Fitting a helical minibinder to a PfkB-family carbohydrate kinase

A surface that mixes exposed hydrocarbon with charged side chains poses a chemical problem: a binder must displace water from the former without leaving the latter buried and unpaired. The site considered here, on a carbohydrate kinase PfkB domain-containing protein from Actinomycetes, is such a mixture, spread over helices, strands and loops. Nothing here is measured; all structures and effects on binding are computational predictions.

Target sequence: MQGVPDNNEEAHPQRPRGLFAGLATLDIIHRVGAPPGPNEKITANAQFIAAGGPAVGAATAFAALGGEATLVTVLGTGQVAQMIKHDLASVNVRVVDIAPHLDGVAPVSSVIVTEETGDRAVVGGDAAGLIVPAPSSAELALLLHPVDVIVVDGHHPALARAVAEAASTAEIPSVLDAGHWKPVMADLIPLVTDIVASADFRIPGTASSEATARQLIRDGTPHVIATAGAEVVRWWSGNNSGTVSVPRVSVVDTLGAGDVFHGAYAFARARRMEIEHRIVFANRVASMRCATIGPRRWVSALTETQLN

Starting minibinder, 66 residues: EITLSEIYNEMKSALKTLSREELKEKLKEMAKEYEDSSKGWIYEILLDILENGDIEEFEKHLNKLK

Co-folded model of the target and the binder:
């Protein structure tokens, strides 16, 4: 045996542990030459089926980087749920389903990826009409004991609120995936330590990403990051701010790139990197996703040592 | 459907009679047996706590289910 050692507690590498709470879907993915127009019937050039959703994409990236990822979500019974669980097991994401007896509730998303640009269009199943109670305080205490970071995407609002509240009480770093405004985010924003906002994200009453970010900082959010695809990532932390450039890559598939950024950012946060280094790291991982065809091949391409 | 109280009582009983290694094996068995239950994931988390800590730490967390 040559692994080393056992002091292993000290020679035992400490893997970052992340808890991800939010949406899991089954993605049916078609690659096409161009998206169809209205009433147009086209034939896909390739297809893939894999688990998707913001929390799934983040958890998968975290696990691929060598972290221990637990996804807390709502799946229920049925073949869609089984396909999601099977796919997540294959990428080493532990799944906690808080409503495993609900019939037929696991959502499916239809995804089109344009081959020439890597752009995607999504008709999402998002579970917006589904109301599921949060885990009990006893369950939350167990879920959060062994974690270094949590990520919430705002889906399943009772779950998101409960996880963010418990993480705040336990002083565990928390990352909000702020893609589009959701009403529950009014409750989440005061609780979380890091907000990663998409270019489209707006607090109600603000007209730009910068206005949103400055309001979040004024209101007490410790760290705000604004992404904009291939454009520079902007960040604010206390009285400091800056930008980080996105690596230039040949883009072939952008599906889930933001989610991969969130997972990599959470991994860097768990490793206690400084804010600019977290963003540099997350950009590199998300860029590797964008340069790889399909929902899972980039996972096997990652190694921890290539991304310092 | 197994409850938090049932998990707590079972695991407290196991603590009285099983070695650390036997307790790990029991937790693996329970996680597998209850993999489709709404609370079966608790066995996985308890196993993780035991693997990364000692019996005193395990019991501390188990007692949160009381």
């Amino acid at each position: 045996m040559q692994g080393v050692p056992d002091n292993n507690e000290e020679a035992h590498p400490q893997r970052p542990r992340g808890l991800f709470a939010g949406l899991a879907t089954l993605d049916i993915i078609h690659r096409v030459g161009a998206p169809p127009g209205p009433n147009e019937k086209i034939t896909a050039n390739a297809q893939f089926i894999a688990a998707g959703g913001p929390a799934v994409g983040a958890a998968t990236a975290f696990a691929a980087l060598g972290g221990e990822a637990t996804l807390v979500t709502v799946l229920g019974t049925g073949q869609v749920a089984q396909m999601i669980k099977h796919d997540l097991a294959s990428v080493n994401v532990r799944v906690v389903d808080i409503a495993p007896h609900l019939d037929g509730v696991a959502p499916v998303s239809s995804v089109i990826v344009t081959e020439e640009t890597g752009d995607r269009a999504v008709v999402g199943g998002d579970a917006a009409g589904l109301i599921v109670p949060a885990p009990s305080s006893a369950e939350l205490a167990l879920l959060l004991h062994p974690v270094d970071v949590i990520v919430v995407d705002g889906h399943h609002p009772a779950l998101a609120r409960a996880v963010a509240e418990a993480a705040s009480t336990a002083e565990i770093p928390s990352v909000l995936d702020a893609g589009h405004w959701k009403p529950v985010m009014a409750d989440l924003i005061p609780l979380v330590t890091d907000i990663v906002a998409s270019a489209d994200f707006r607090i109600p009453g603000t007209a730009s990403s910068e206005a949103t970010a400055r309001q979040l900082i004024r209101d007490g959010t410790p760290h705000v990051i604004a992404t904009a695809g291939a454009e520079v990532v902007r960040w604010w932390s206390g009285n400091n701010s800056g930008t980080v450039s996105v690596p230039r890559v040949s883009v072939v598939d952008t599906l889930g790139a933001g989610d991969v950024f969130h997972g990599a950012y959470a991994f860097a946060r768990a490793r206690r990197m400084e804010i600019e280094h977290r963003i540099v790291f997350a950009n590199r991982v998300a860029s590797m996703r964008c340069a790889t065809i399909g929902p899972r091949r980039w996972v096997s391409a990652l190694t921890e040592t290539q991304l310092n | 459907e197994i409850t938090l109280s049932e998990i707590y009582n079972e695991m407290k009983s196991a603590l009285k009679t099983l070695s650390r290694e036997e307790l790990k094996e029991k937790l693996k068995e329970m996680a597998k047996e209850y993999e489709d239950s709404s609370k079966g994931w608790i066995y996985e988390i308890l196993l993780d706590i035991l693997e990364n800590g000692d019996i005193e730490e395990f019991e501390k967390h188990l007692n949160k289910l009381k």

Initially, the binder's third helix lays Trp41, Ile42 and Ile45 across a target patch that includes Val96, Leu142 and Leu143. Around them, binder Lys39, Glu44 and Asp48 form salt bridges with target Glu139, Arg94 and Arg17, respectively. From the fourth helix, His61 meets target His145 and Leu65 meets Leu142. Each round mutates the reference, the best design so far, and is judged against it.

The first round puts aspartate in place of Ile45 and tryptophan in place of Asp48, which is expected to hurt greatly. Ile45 rests on target Arg94 and Leu142 in the reference, but the mutant cannot be placed reliably. Bringing charge to a nonpolar contact and removing the partner of target Arg17 are both plausible causes.

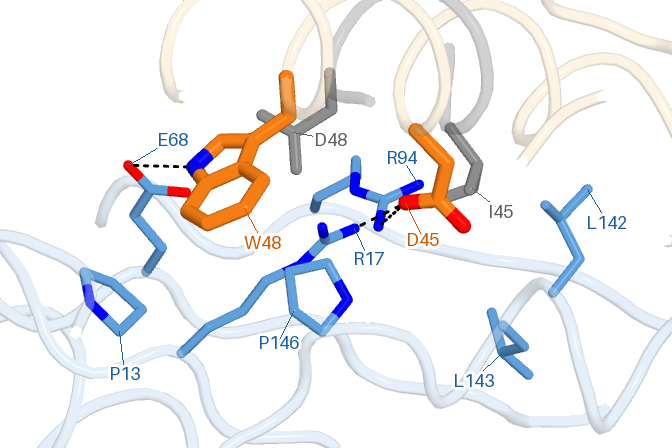
Aspartate in place of Ile45 and tryptophan in place of Asp48 near target Arg17, Arg94 and Leu142, with old side chains gray, new ones orange and target residues blue. Only one of the repeated predictions is pictured each time, with dashes for its possible hydrogen bonds; the discussion ignores those that don't recur across predictions.

Aspartate in place of Glu1, with tyrosine in place of Leu65, is expected to hurt. The binder's first residue loses its hydrogen bond to target His101, and Tyr65 only grazes target Ala141 instead of covering Leu142. The binder shifts, perhaps because the larger, more polar ring fits leucine's position poorly.

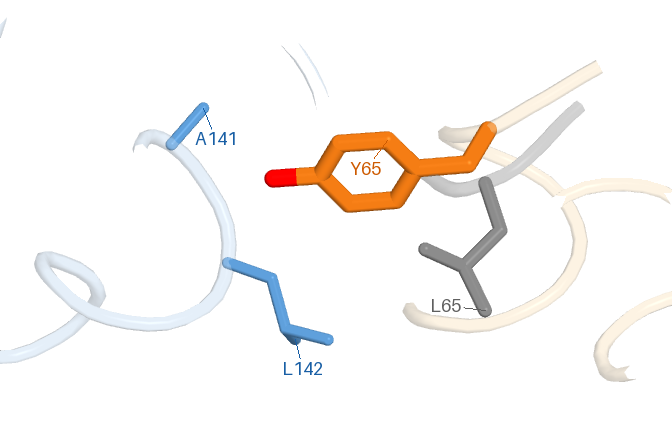
Tyrosine in place of Leu65 near target Ala141 and Leu142, with the old binder superimposed on the new pose.

Round three brings tyrosine in place of Asp36 and isoleucine in place of Lys64, and is expected to help. Both original residues scarcely reach the target. Now Tyr36, in a loop, lies against target Thr77, while Ile64, in the fourth helix, covers target Ala141, Leu142 and His145. The added burial probably matters, though the credit cannot be divided. Both mutations enter the reference.

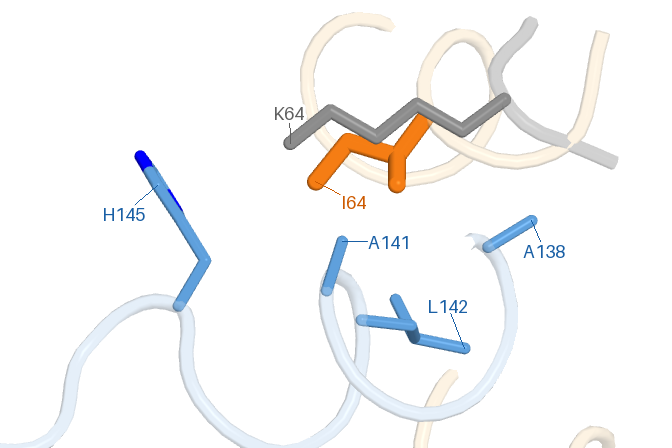
Isoleucine in place of Lys64 beside target Ala138, Ala141, Leu142 and His145.

With valine in place of Lys24 and arginine in place of Trp41, the next round is expected to hurt badly. Position 24 makes no lasting target contact in either form. Trp41 spans target Val96, Glu139 and Leu143, whereas Arg41 here engages only Glu139, forming a salt bridge as the binder moves and Lys39 loses its own. Nonpolar coverage seems to be surrendered merely to exchange one ion pair for another.

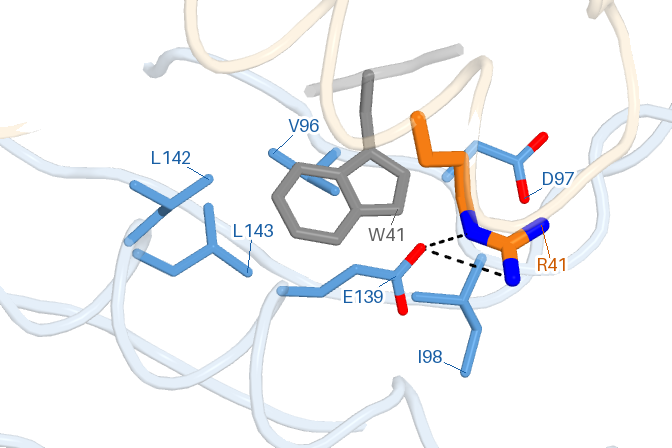
Arginine in place of Trp41 near target Val96, Glu139 and Leu143.

Threonine in place of Ser37 and glutamate in place of Asp48 are together expected to hurt. Loop position 37 brushes target Pro100 either way. In the current reference Asp48 pairs with target Arg94; glutamate keeps that bridge but approaches target Glu68, so repulsion may explain the result.

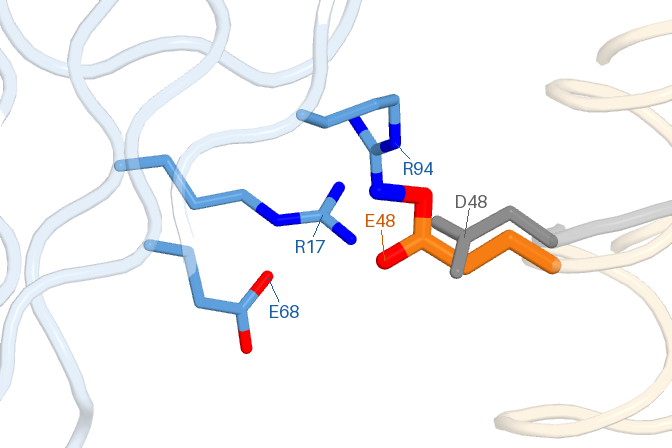
Glutamate in place of Asp48 among target Arg17, Glu68 and Arg94.

Round six, arginine in place of Lys39 plus phenylalanine in place of His61, is expected to hurt severely. In the reference, Lys39 pairs with target Glu139, and His61 touches target Leu142 while hydrogen bonding to His145. Phenylalanine cannot supply such bonds, but with no trustworthy model of the mutant complex, the cause remains open.

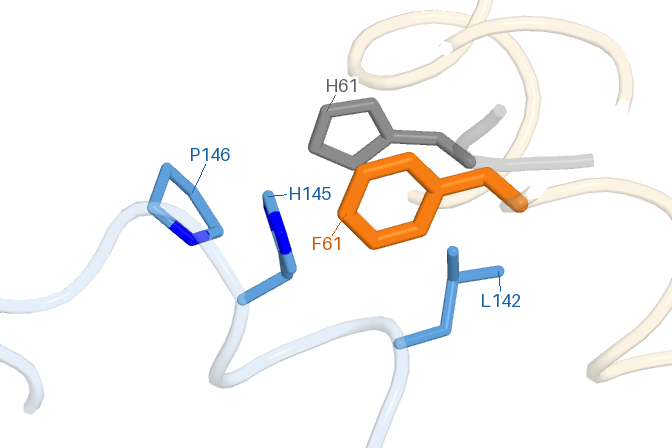
Phenylalanine in place of His61 near target Leu142, His145 and Pro146.

Introducing lysine in place of Ile42 and phenylalanine in place of Leu65 is expected to hurt substantially. Both positions still contact target Leu142, and Lys42 takes over the salt bridge to target Glu139 from binder Lys39. A charge beside the nonpolar patch may be costly, or the ring may fit less well than leucine.

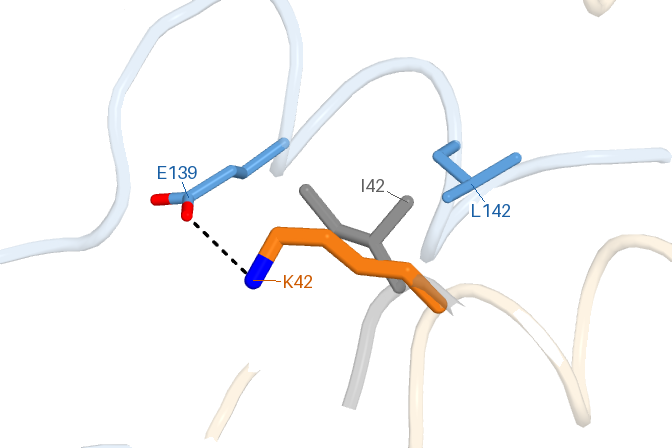
Lysine in place of Ile42 beside target Glu139 and Leu142.

Next come tyrosine in place of Glu35 and valine in place of Leu65, a pair expected to hurt greatly. Loop position 35 goes from skimming target Pro100 to hydrogen bonding with target Lys85. However, the shorter Val65 no longer reaches target Leu142, and binder Ile64 loses target Ala141. Those losses may outweigh the new bond.

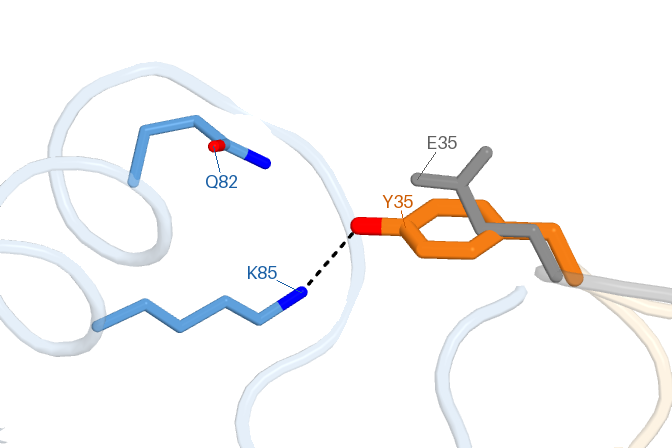
Tyrosine in place of Glu35 near target Gln82 and Lys85.

In round nine, tryptophan in place of Ser37 with asparagine in place of His61 is expected to hurt. Despite its size, Trp37 makes only the same glancing contact with target Pro100. Asn61 retains a hydrogen bond to target His145, but gives up the bond to its backbone and the contact with Leu142, which may contribute.

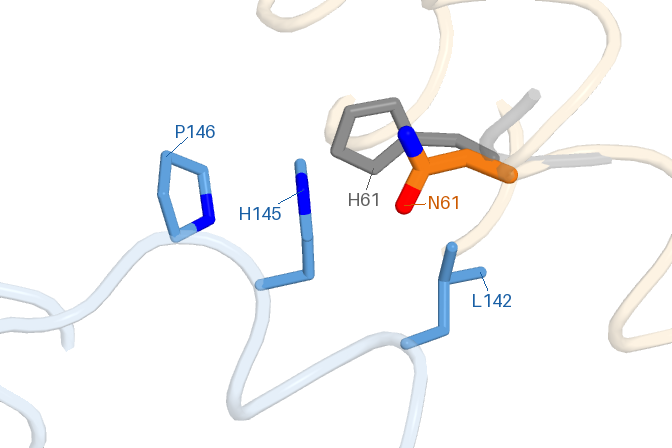
Asparagine in place of His61 near target Leu142, His145 and Pro146.

Valine in place of Ser38, combined with arginine in place of Trp41, is expected to help. Where serine hardly meets the target, Val38 sits against Ile98 and Glu139. The binder shifts, and Arg41 lies along target Arg94, Val96 and Leu143, despite the two arginines' like charges. Binder Tyr36 settles against target Lys85 and Val95 and forms a backbone-to-backbone hydrogen bond with Asp97. Unlike in round four, arginine preserves tryptophan's nonpolar contacts, suggesting that its effect depends on its neighbors and the pose. Both mutations are carried forward.

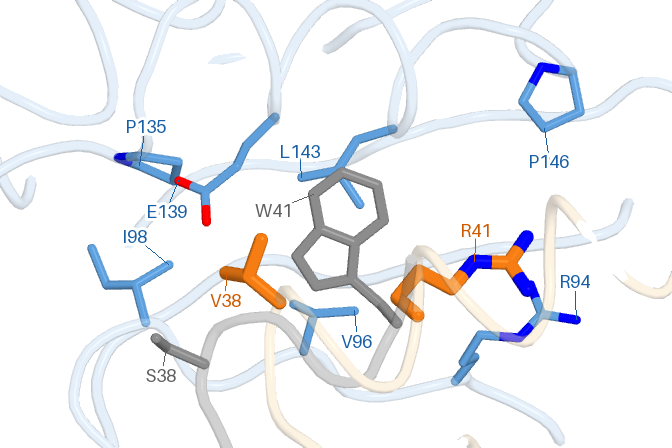
Valine in place of Ser38 and arginine in place of Trp41 near target Arg94, Val96, Ile98, Glu139 and Leu143, with the old binder superimposed on the new pose.

Round eleven sets valine in place of Ile45 and methionine in place of His61, which is expected to help. Position 45 keeps target His145 and Pro146 while trading Leu143 for Leu142. Met61 holds histidine's packing against Leu142 and His145, and binder Glu57 now supplies a hydrogen bond to His145. Binder Val38 and Leu46 also gain target Leu143 and Leu142, respectively, suggesting a closer overall fit. This design becomes the reference.

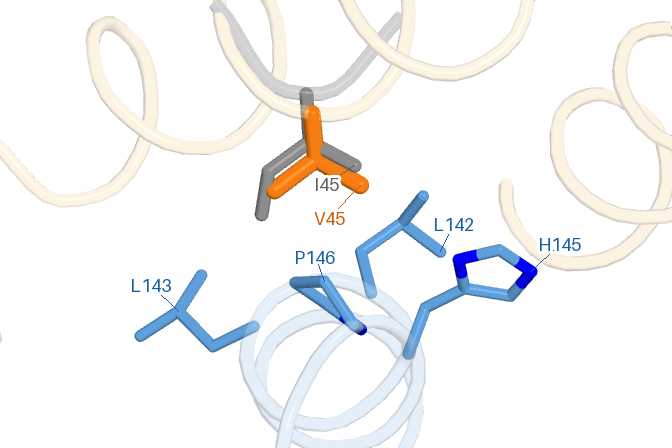
Valine in place of Ile45 among target Leu142, Leu143, His145 and Pro146.

Proline in place of Glu56 and asparagine in place of Met61 are expected to make little difference, so the reference stands. Neither residue at position 56 steadily engages the target. Asn61 only skims target Leu142 and His145, and binder Glu57 loses its hydrogen bond, although Ile42 gains target Leu143. The contacts do not readily explain why these losses are tolerated.

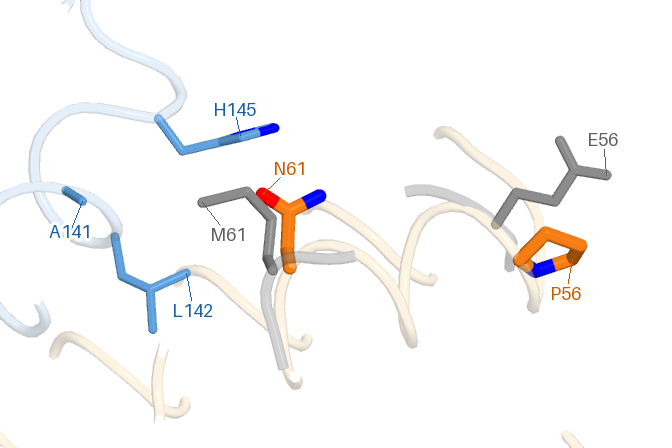
Proline in place of Glu56 and asparagine in place of Met61, shown with target Ala141, Leu142 and His145.

Pairing leucine in place of Arg41 with aspartate in place of Leu65 is expected to hurt badly. Leu41 keeps target Val96 and Leu143 but leaves Arg94, Asp65 lets go of target Leu142, and binder Lys39 loses its salt bridge. Any relief from separating the arginines appears too small to compensate.

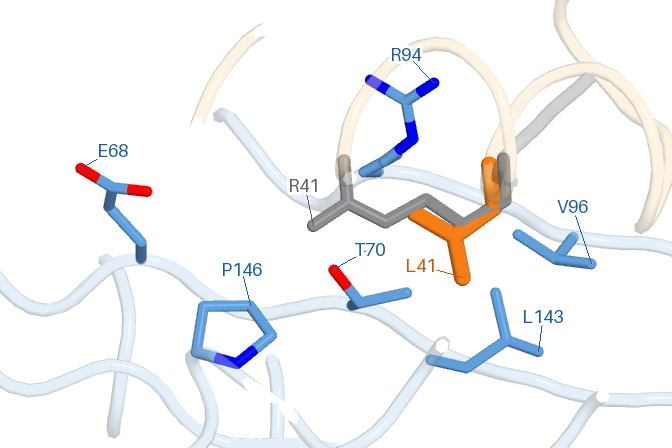
Leucine in place of Arg41 near target Arg94, Val96 and Leu143.

Phenylalanine in place of Tyr36, with asparagine in place of Val45, is expected to hurt greatly. Phe36 reproduces tyrosine's contacts, whereas Asn45 replaces packing on target Leu142, His145 and Pro146 with hydrogen bonding to the target backbone. Suspicion therefore falls on position 45, where those bonds may not repay the cost of dehydrating an amide.

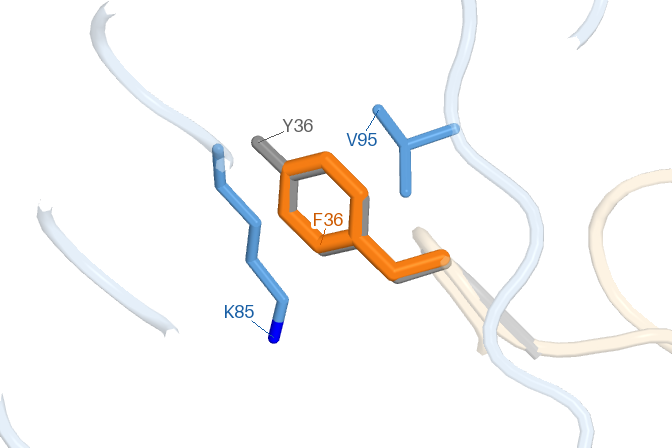
Phenylalanine in place of Tyr36 beside target Lys85 and Val95.

The best design overall is that of round eleven, predicted to bind far better than the start, with a confidently modelled interface. It carries Tyr36, Val38, Arg41, Val45, Met61 and Ile64.

Its sequence: EITLSEIYNEMKSALKTLSREELKEKLKEMAKEYEYSVKGRIYEVLLDILENGDIEEFEKMLNILK

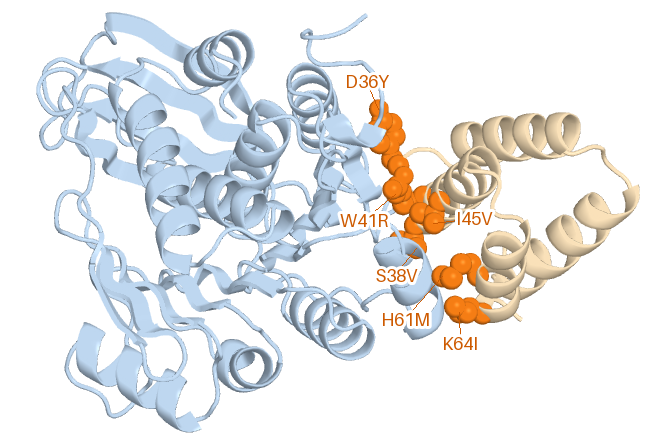
The final complex, with the target pale blue, the binder pale orange and side chains that differ from the start as orange spheres.

Because all mutations come in pairs, preferences at single positions remain inferences. The predictions favor aliphatic coverage of the target helix bearing Leu142 and Leu143, supplied by binder Val38, Ile42, Val45, Leu46, Ile64 and Leu65. Methionine suits position 61 beside target His145, although asparagine is tolerated there in one setting. The favored design also has an aromatic ring at position 36 against target Lys85 and Val95, and a long side chain at 41 that covers target Val96 and Leu143. At the rim, binder Lys39, Glu44 and Asp48 complement target Glu139, Arg94 and Arg17.

The predictions disfavor designs with lysine at position 42, a polar or acidic residue at 45, or a longer acid at 48 approaching target Glu68. They also favor leaving Leu65 intact, since every round that replaces it, whether with a larger, smaller or charged residue, is expected to hurt.